# Review of a minibinder against a Peptidase M23 domain-containing protein

The binder covered two areas of its target, a Peptidase M23 domain-containing protein from Betaproteobacteria. One was an exposed strand flanked by hydrophobic side chains, and the other was a patch rich in basic and aromatic residues. All structures and binding changes described here came from computational prediction, not from measurement.

Target sequence: MSNIESTLFCSPTGSNTVRGTDSFGQGRFAASRGARLHSGVDFNVKAGDDVYSPIFGKIVRVAIPYKSDERFRGVVIEGIGRYIGYSVKLFYLDPLKETVGRTVKQGELIGTAQDLTIKYPGITNHIHFEITFKGIQIDPSRFLEKEELCKV

Starting binder, 92 residues: QEEEEDEPLYNIEIVKSGGGPDPDEDDEEDEDRVTIRLGPVPGVSRSEVKRRLKRMLNPEKKRTYIEALRELAEKFGFEEAKRLLKIMEELQ

At the start, the binder's second strand paired with the backbone of target Q137, while its second helix lay across target F133, I136 and I138. An acidic binder loop reached target R61, K67 and K89. Each candidate was made from the template, meaning the best design up to that point, and compared with it. Residues belong to the binder unless marked as the target's.

1. D22->N, L38->Y and E71->I gave a poorer predicted binder. In the second strand, L38 had rested against target I136 and made a backbone hydrogen bond with target Q137. Tyrosine lost both as the binder shifted, suggesting that the ring fitted badly. Contacts at positions 22 and 71 were unchanged, and the starting design remained the template.

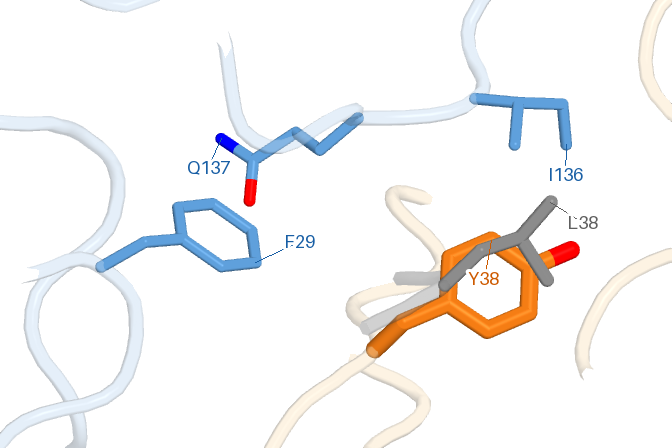
L38->Y near target F29, I136 and Q137, with the old side chain gray, the new one orange and target residues blue. Each close-up shows one of several predicted models, with close polar atoms joined by dashes; the discussion ignores those that don't recur across predictions.

2. D26->I, P40->W and L72->V had a strongly negative predicted effect. In the second helix, the shorter V72 no longer reached target I138, while W40 gave up proline's close fit against target F29 and D139. I26 kept the backbone bond to target P65, so lost packing seemed the likelier cause.

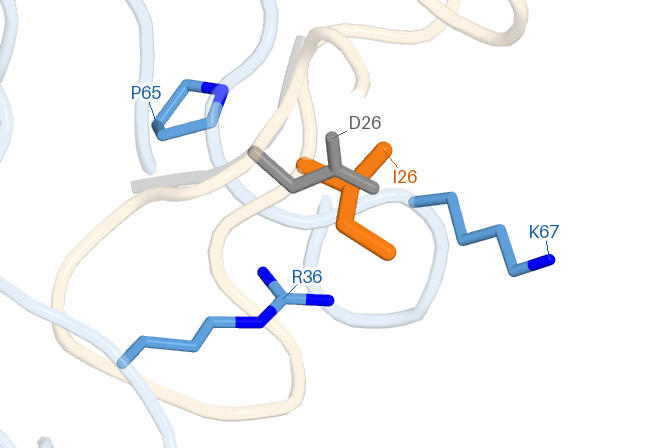
D26->I beside target R36, P65 and K67.

3. With D22->E, P42->F and E71->Y, the candidate was a much poorer predicted binder. Loop residues D22 and P42 had only grazed target R36 and L37, and helical E71 had leaned on target F133. The new complex could not be placed reliably, so its contacts offered no explanation.

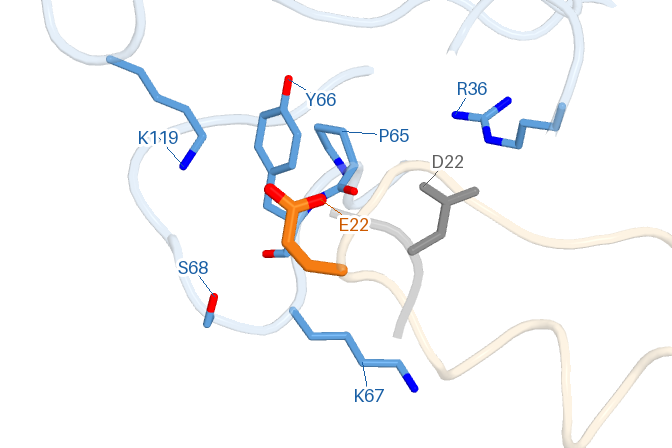
D22->E overlaid on the template's pose, near target R36, K67 and S68.

4. P23->I, A68->L and L72->F made predicted binding far poorer and left the arrangement uncertain. A68 and L72 had both sat against target F133, whereas P23 had hardly met target Y66. Enlarging two neighbors on one helix face may have crowded the interface.

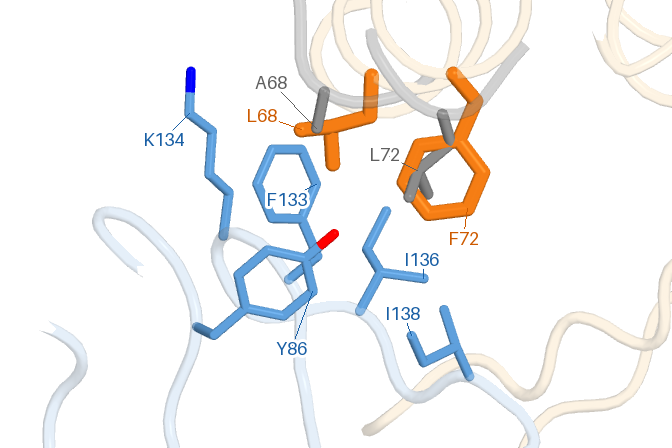
L72->F and A68->L among target F133, K134, I136 and I138.

5. The predicted effect of E25->P, A68->M and K75->H was strongly negative. E25 had contacted target H128 and A68 had fitted against target F133 and K134, while K75 had no lasting partner. No dependable complex emerged, perhaps because proline constrained the loop or methionine needed more room.

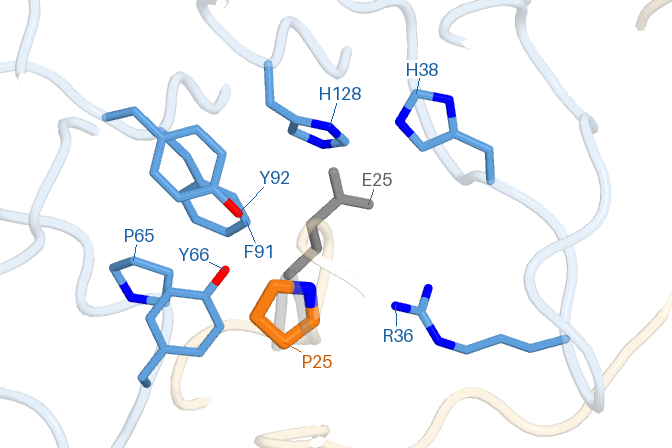
E25->P near target R36, H38 and H128.

6. D24->F, L38->I and L72->K produced a much poorer predicted binder, with no trustworthy placement. L72 had nestled among target F133, I136 and I138, where burying a charge would probably be costly. Altering L38 beside target I136, or the loosely engaged D24, could also have contributed.

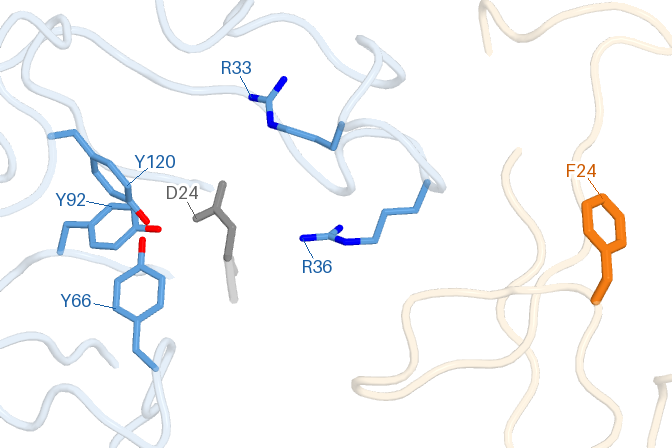
D24->F overlaid on the template's pose, near target R33, Y66 and Y92.

7. For D22->E, I36->Q and E71->S, the predicted effect was sharply negative, and the binding mode was unresolved. In the second strand, I36 had covered target I136, and E71 had touched target F133. A polar glutamine and a short serine plausibly served those hydrophobic partners less well.

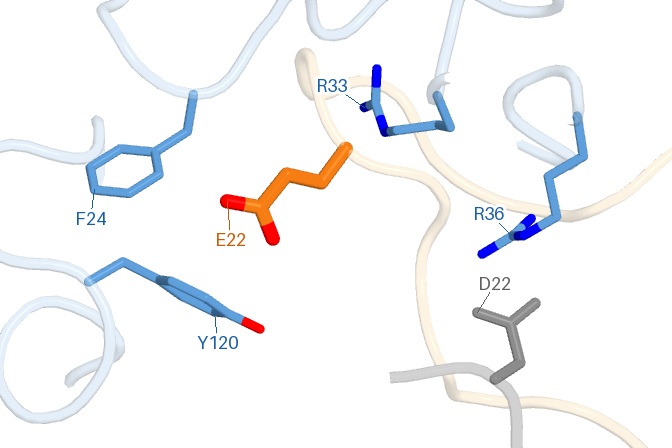
D22->E superimposed on the template's pose, with target F24, R33, R36 and Y120.

8. D26->M, D27->F and E29->Q yielded a far poorer predicted binder. D27 had formed salt bridges with target R61 and K89, and E29 with target R61. Stripping acids from a loop facing basic residues was a likely cause, although there was no reliable new structure to check.

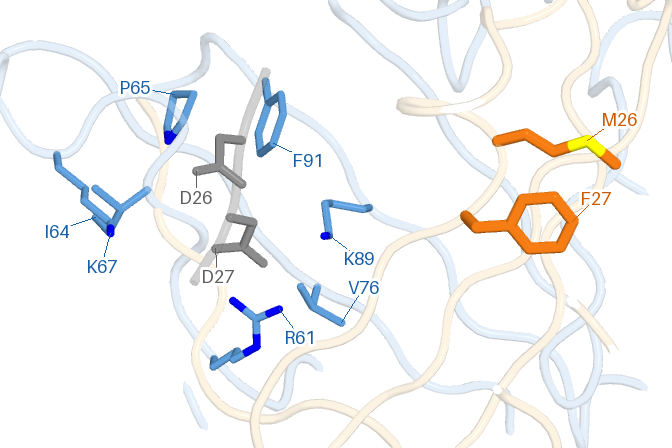
D27->F and D26->M overlaid on the template's pose, near target R61, P65 and K89.

9. Combining I36->Y, V41->Y and E71->L had a large negative predicted effect. The compact I36 and V41 had met target I136 and L37, respectively. Tyrosines may have been too bulky there, but the binder's position was too uncertain to tell.

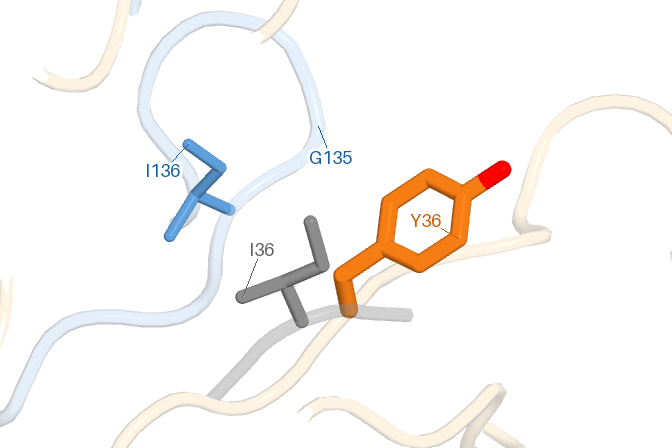
I36->Y beside target G135 and I136.

10. The candidate carrying E25->Q, L38->E and Y65->K was a much poorer predicted binder and found no convincing fit. L38 and Y65 had both contacted target I136, from the strand and the helix. Placing charges around that hydrophobic side chain was probably unfavorable.

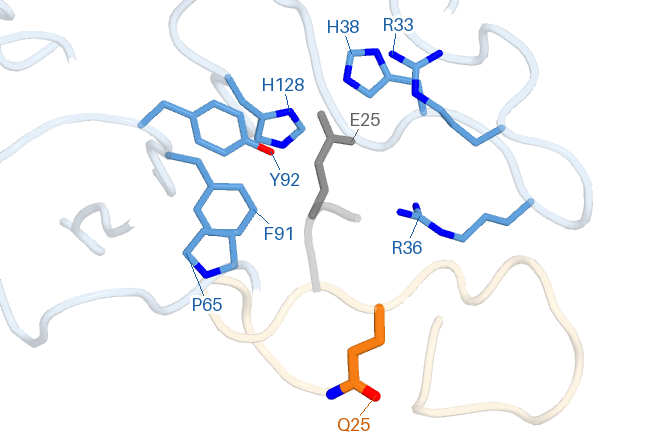
E25->Q superimposed on the template's pose, with target R36, H38 and H128.

11. D24->E, E28->R and E80->D gave a better predicted binder. The longer E24 settled against target Y66, which aspartate had only brushed. R28 stayed against target K67, adding a hydrogen bond to its backbone and a salt bridge to target E70. In the third helix, D80 preserved the salt bridge to target R142. The new loop contacts probably explained the gain, though no mutation was tested alone. All three entered the template.

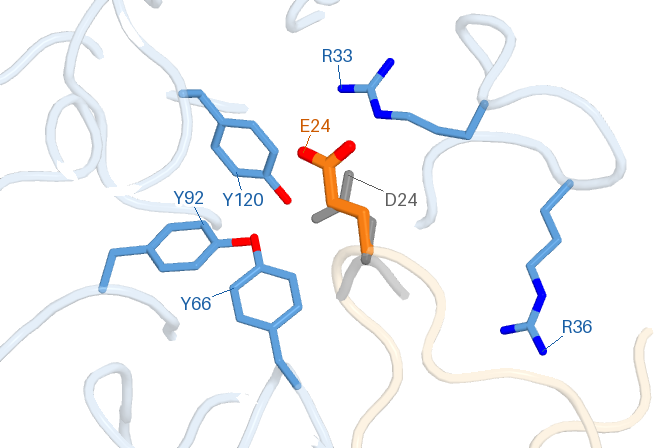
D24->E near target R33, Y66 and Y92.

12. F76->M, G77->S and E89->K had a negative predicted effect. At the end of the second helix, F76 had spanned target L8 and F143, but methionine retained only the latter. S77 gained a backbone hydrogen bond to target S6, and K89 found no steady partner. The binder shifted, and the lost aromatic packing may have outweighed its new contacts.

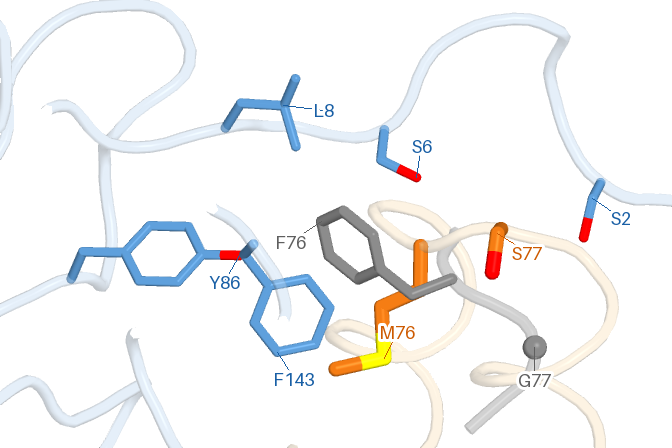
F76->M and G77->S near target S6, L8 and F143.

13. G20->N, P23->E and K75->E had a positive predicted effect. E23 formed a salt bridge with target R36, whereas proline had merely skimmed target P65 and Y66. The binder shifted, and E24 gained contact with target F91 and a hydrogen bond to target Y92, despite nearing the like charge of target D42. N20 and E75 made no steady contacts, so their share was unclear. All three mutations were carried forward.

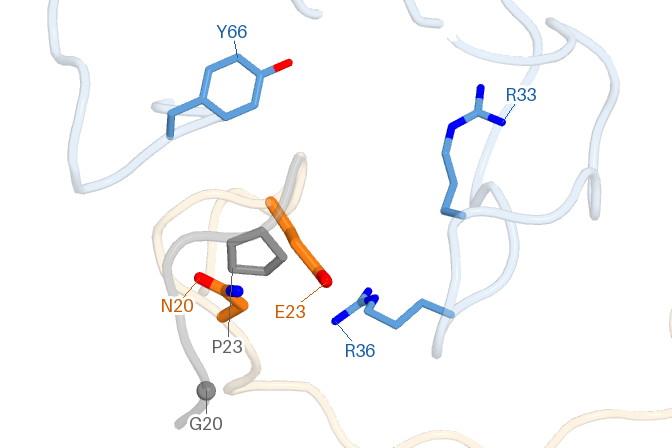
P23->E and G20->N near target R33, R36 and Y66.

14. D27->N, L38->R and V41->T made a far poorer predicted binder whose placement was unreliable. In this template, D27 had paired with the charge of target K67, while L38 and V41 had lain against target I136 and L37. Neutralizing the acid and making both hydrophobic residues polar probably undermined these contacts.

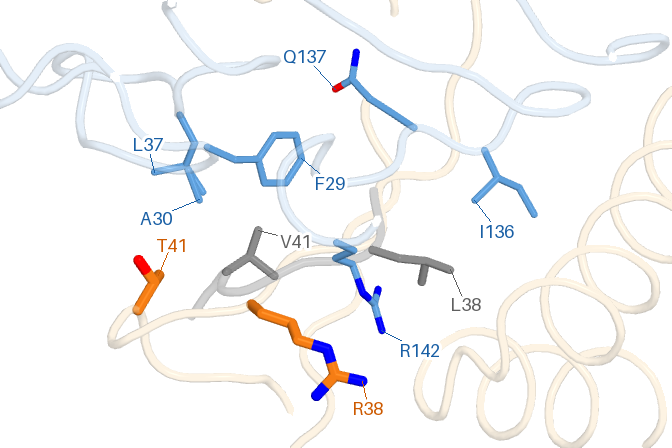
L38->R and V41->T overlaid on the template's pose, near target L37, I136 and Q137.

15. Predicted binding was much poorer after T35->A, I36->L and L38->Y. The second strand slipped along the target: L36 took over L38's contact with target I136 and its backbone bonds to target Q137 and D139. Y38 moved to target D139 and R142, and E24 lost target Y66. Poor accommodation of tyrosine may have driven the slip.

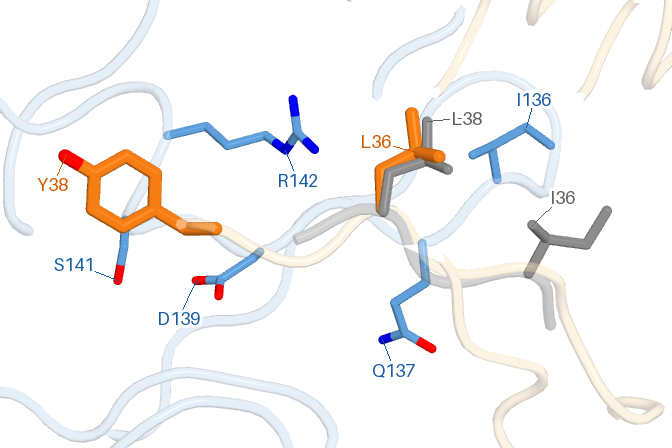
L38->Y and I36->L near target I136, D139 and R142, with the old binder laid onto the new pose.

16. P21->Y, E25->R and L38->Y resulted in a poorer predicted binder. Y21 lost the backbone bond to target K67. R25 kept its backbone bond to target P65 but forfeited the salt bridge to target R36. Y38 again left target I136 and the strand pairing, so any of the three could have contributed.

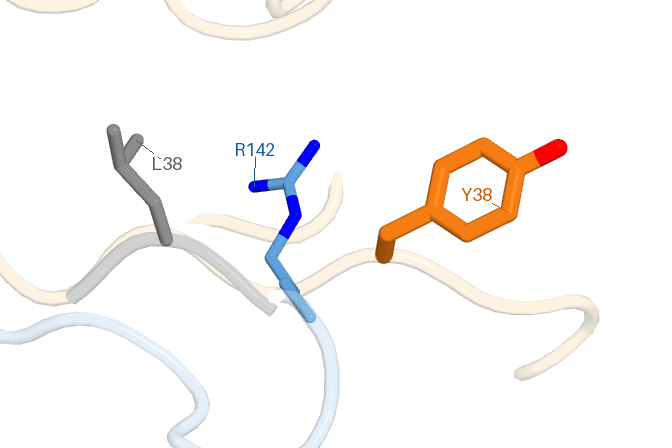
L38->Y near target R142, with the old binder laid onto the new pose.

17. With E13->R, E24->R and D26->N, the predicted effect was negative. In the first strand, R13 lost contact with target L37. As the binder shifted, R24 left the aromatic cluster around target Y92 and approached the like charges of target R19 and R33. N26 lacked aspartate's salt bridges to target R61 and K89. Both loop changes suggested a preference for acids at these positions.

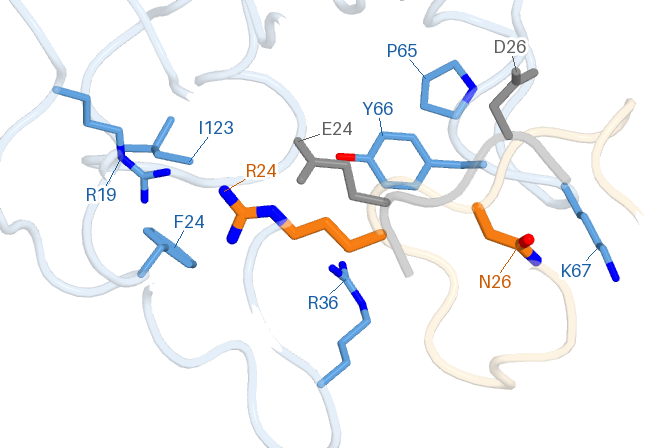
E24->R and D26->N near target R19, R36 and P65.

Candidate 13 was the best design overall and a far better predicted binder than the start. It carried G20->N, P23->E, D24->E, E28->R, K75->E and E80->D.

Final sequence: QEEEEDEPLYNIEIVKSGGNPDEEEDDREDEDRVTIRLGPVPGVSRSEVKRRLKRMLNPEKKRTYIEALRELAEEFGFEDAKRLLKIMEELQ

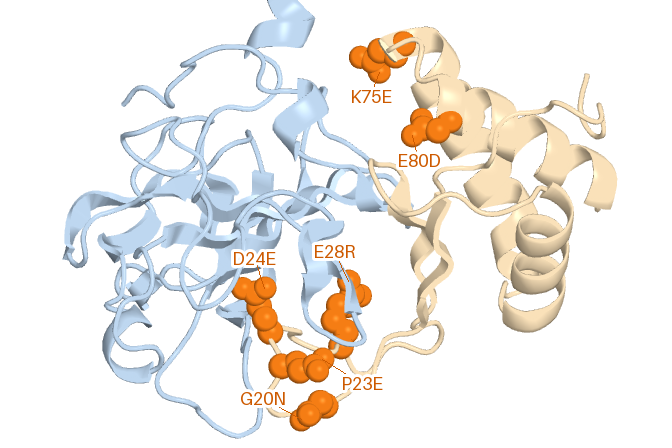
The final complex, with the target pale blue, the binder pale orange and side chains that differ from the start as orange spheres.

For this target, the predictions favored an acidic stretch at binder positions 23 to 27. E23 and E25 paired with target R36, D26 with target R61 and K89, and D27 with target K67, while E24 reached among target Y66, F91, Y92 and H128. Arginine was acceptable just beyond this stretch, at position 28.

They also favored keeping the paired strand and its hydrophobic surroundings. That meant aliphatic I36 and L38 along target I136 and Q137, followed by compact P40 and V41. It also meant Y65, a small A68, L69 and L72 around target F133 and I136, aromatic F76 and F78 at target F143, and an acid at position 80 for target R142.

The predictions disfavored candidates that removed the central loop acids, put tyrosine or a charge at position 38, enlarged A68 or replaced L72. Because mutations were always tested in groups, these preferences for individual positions remained inferences.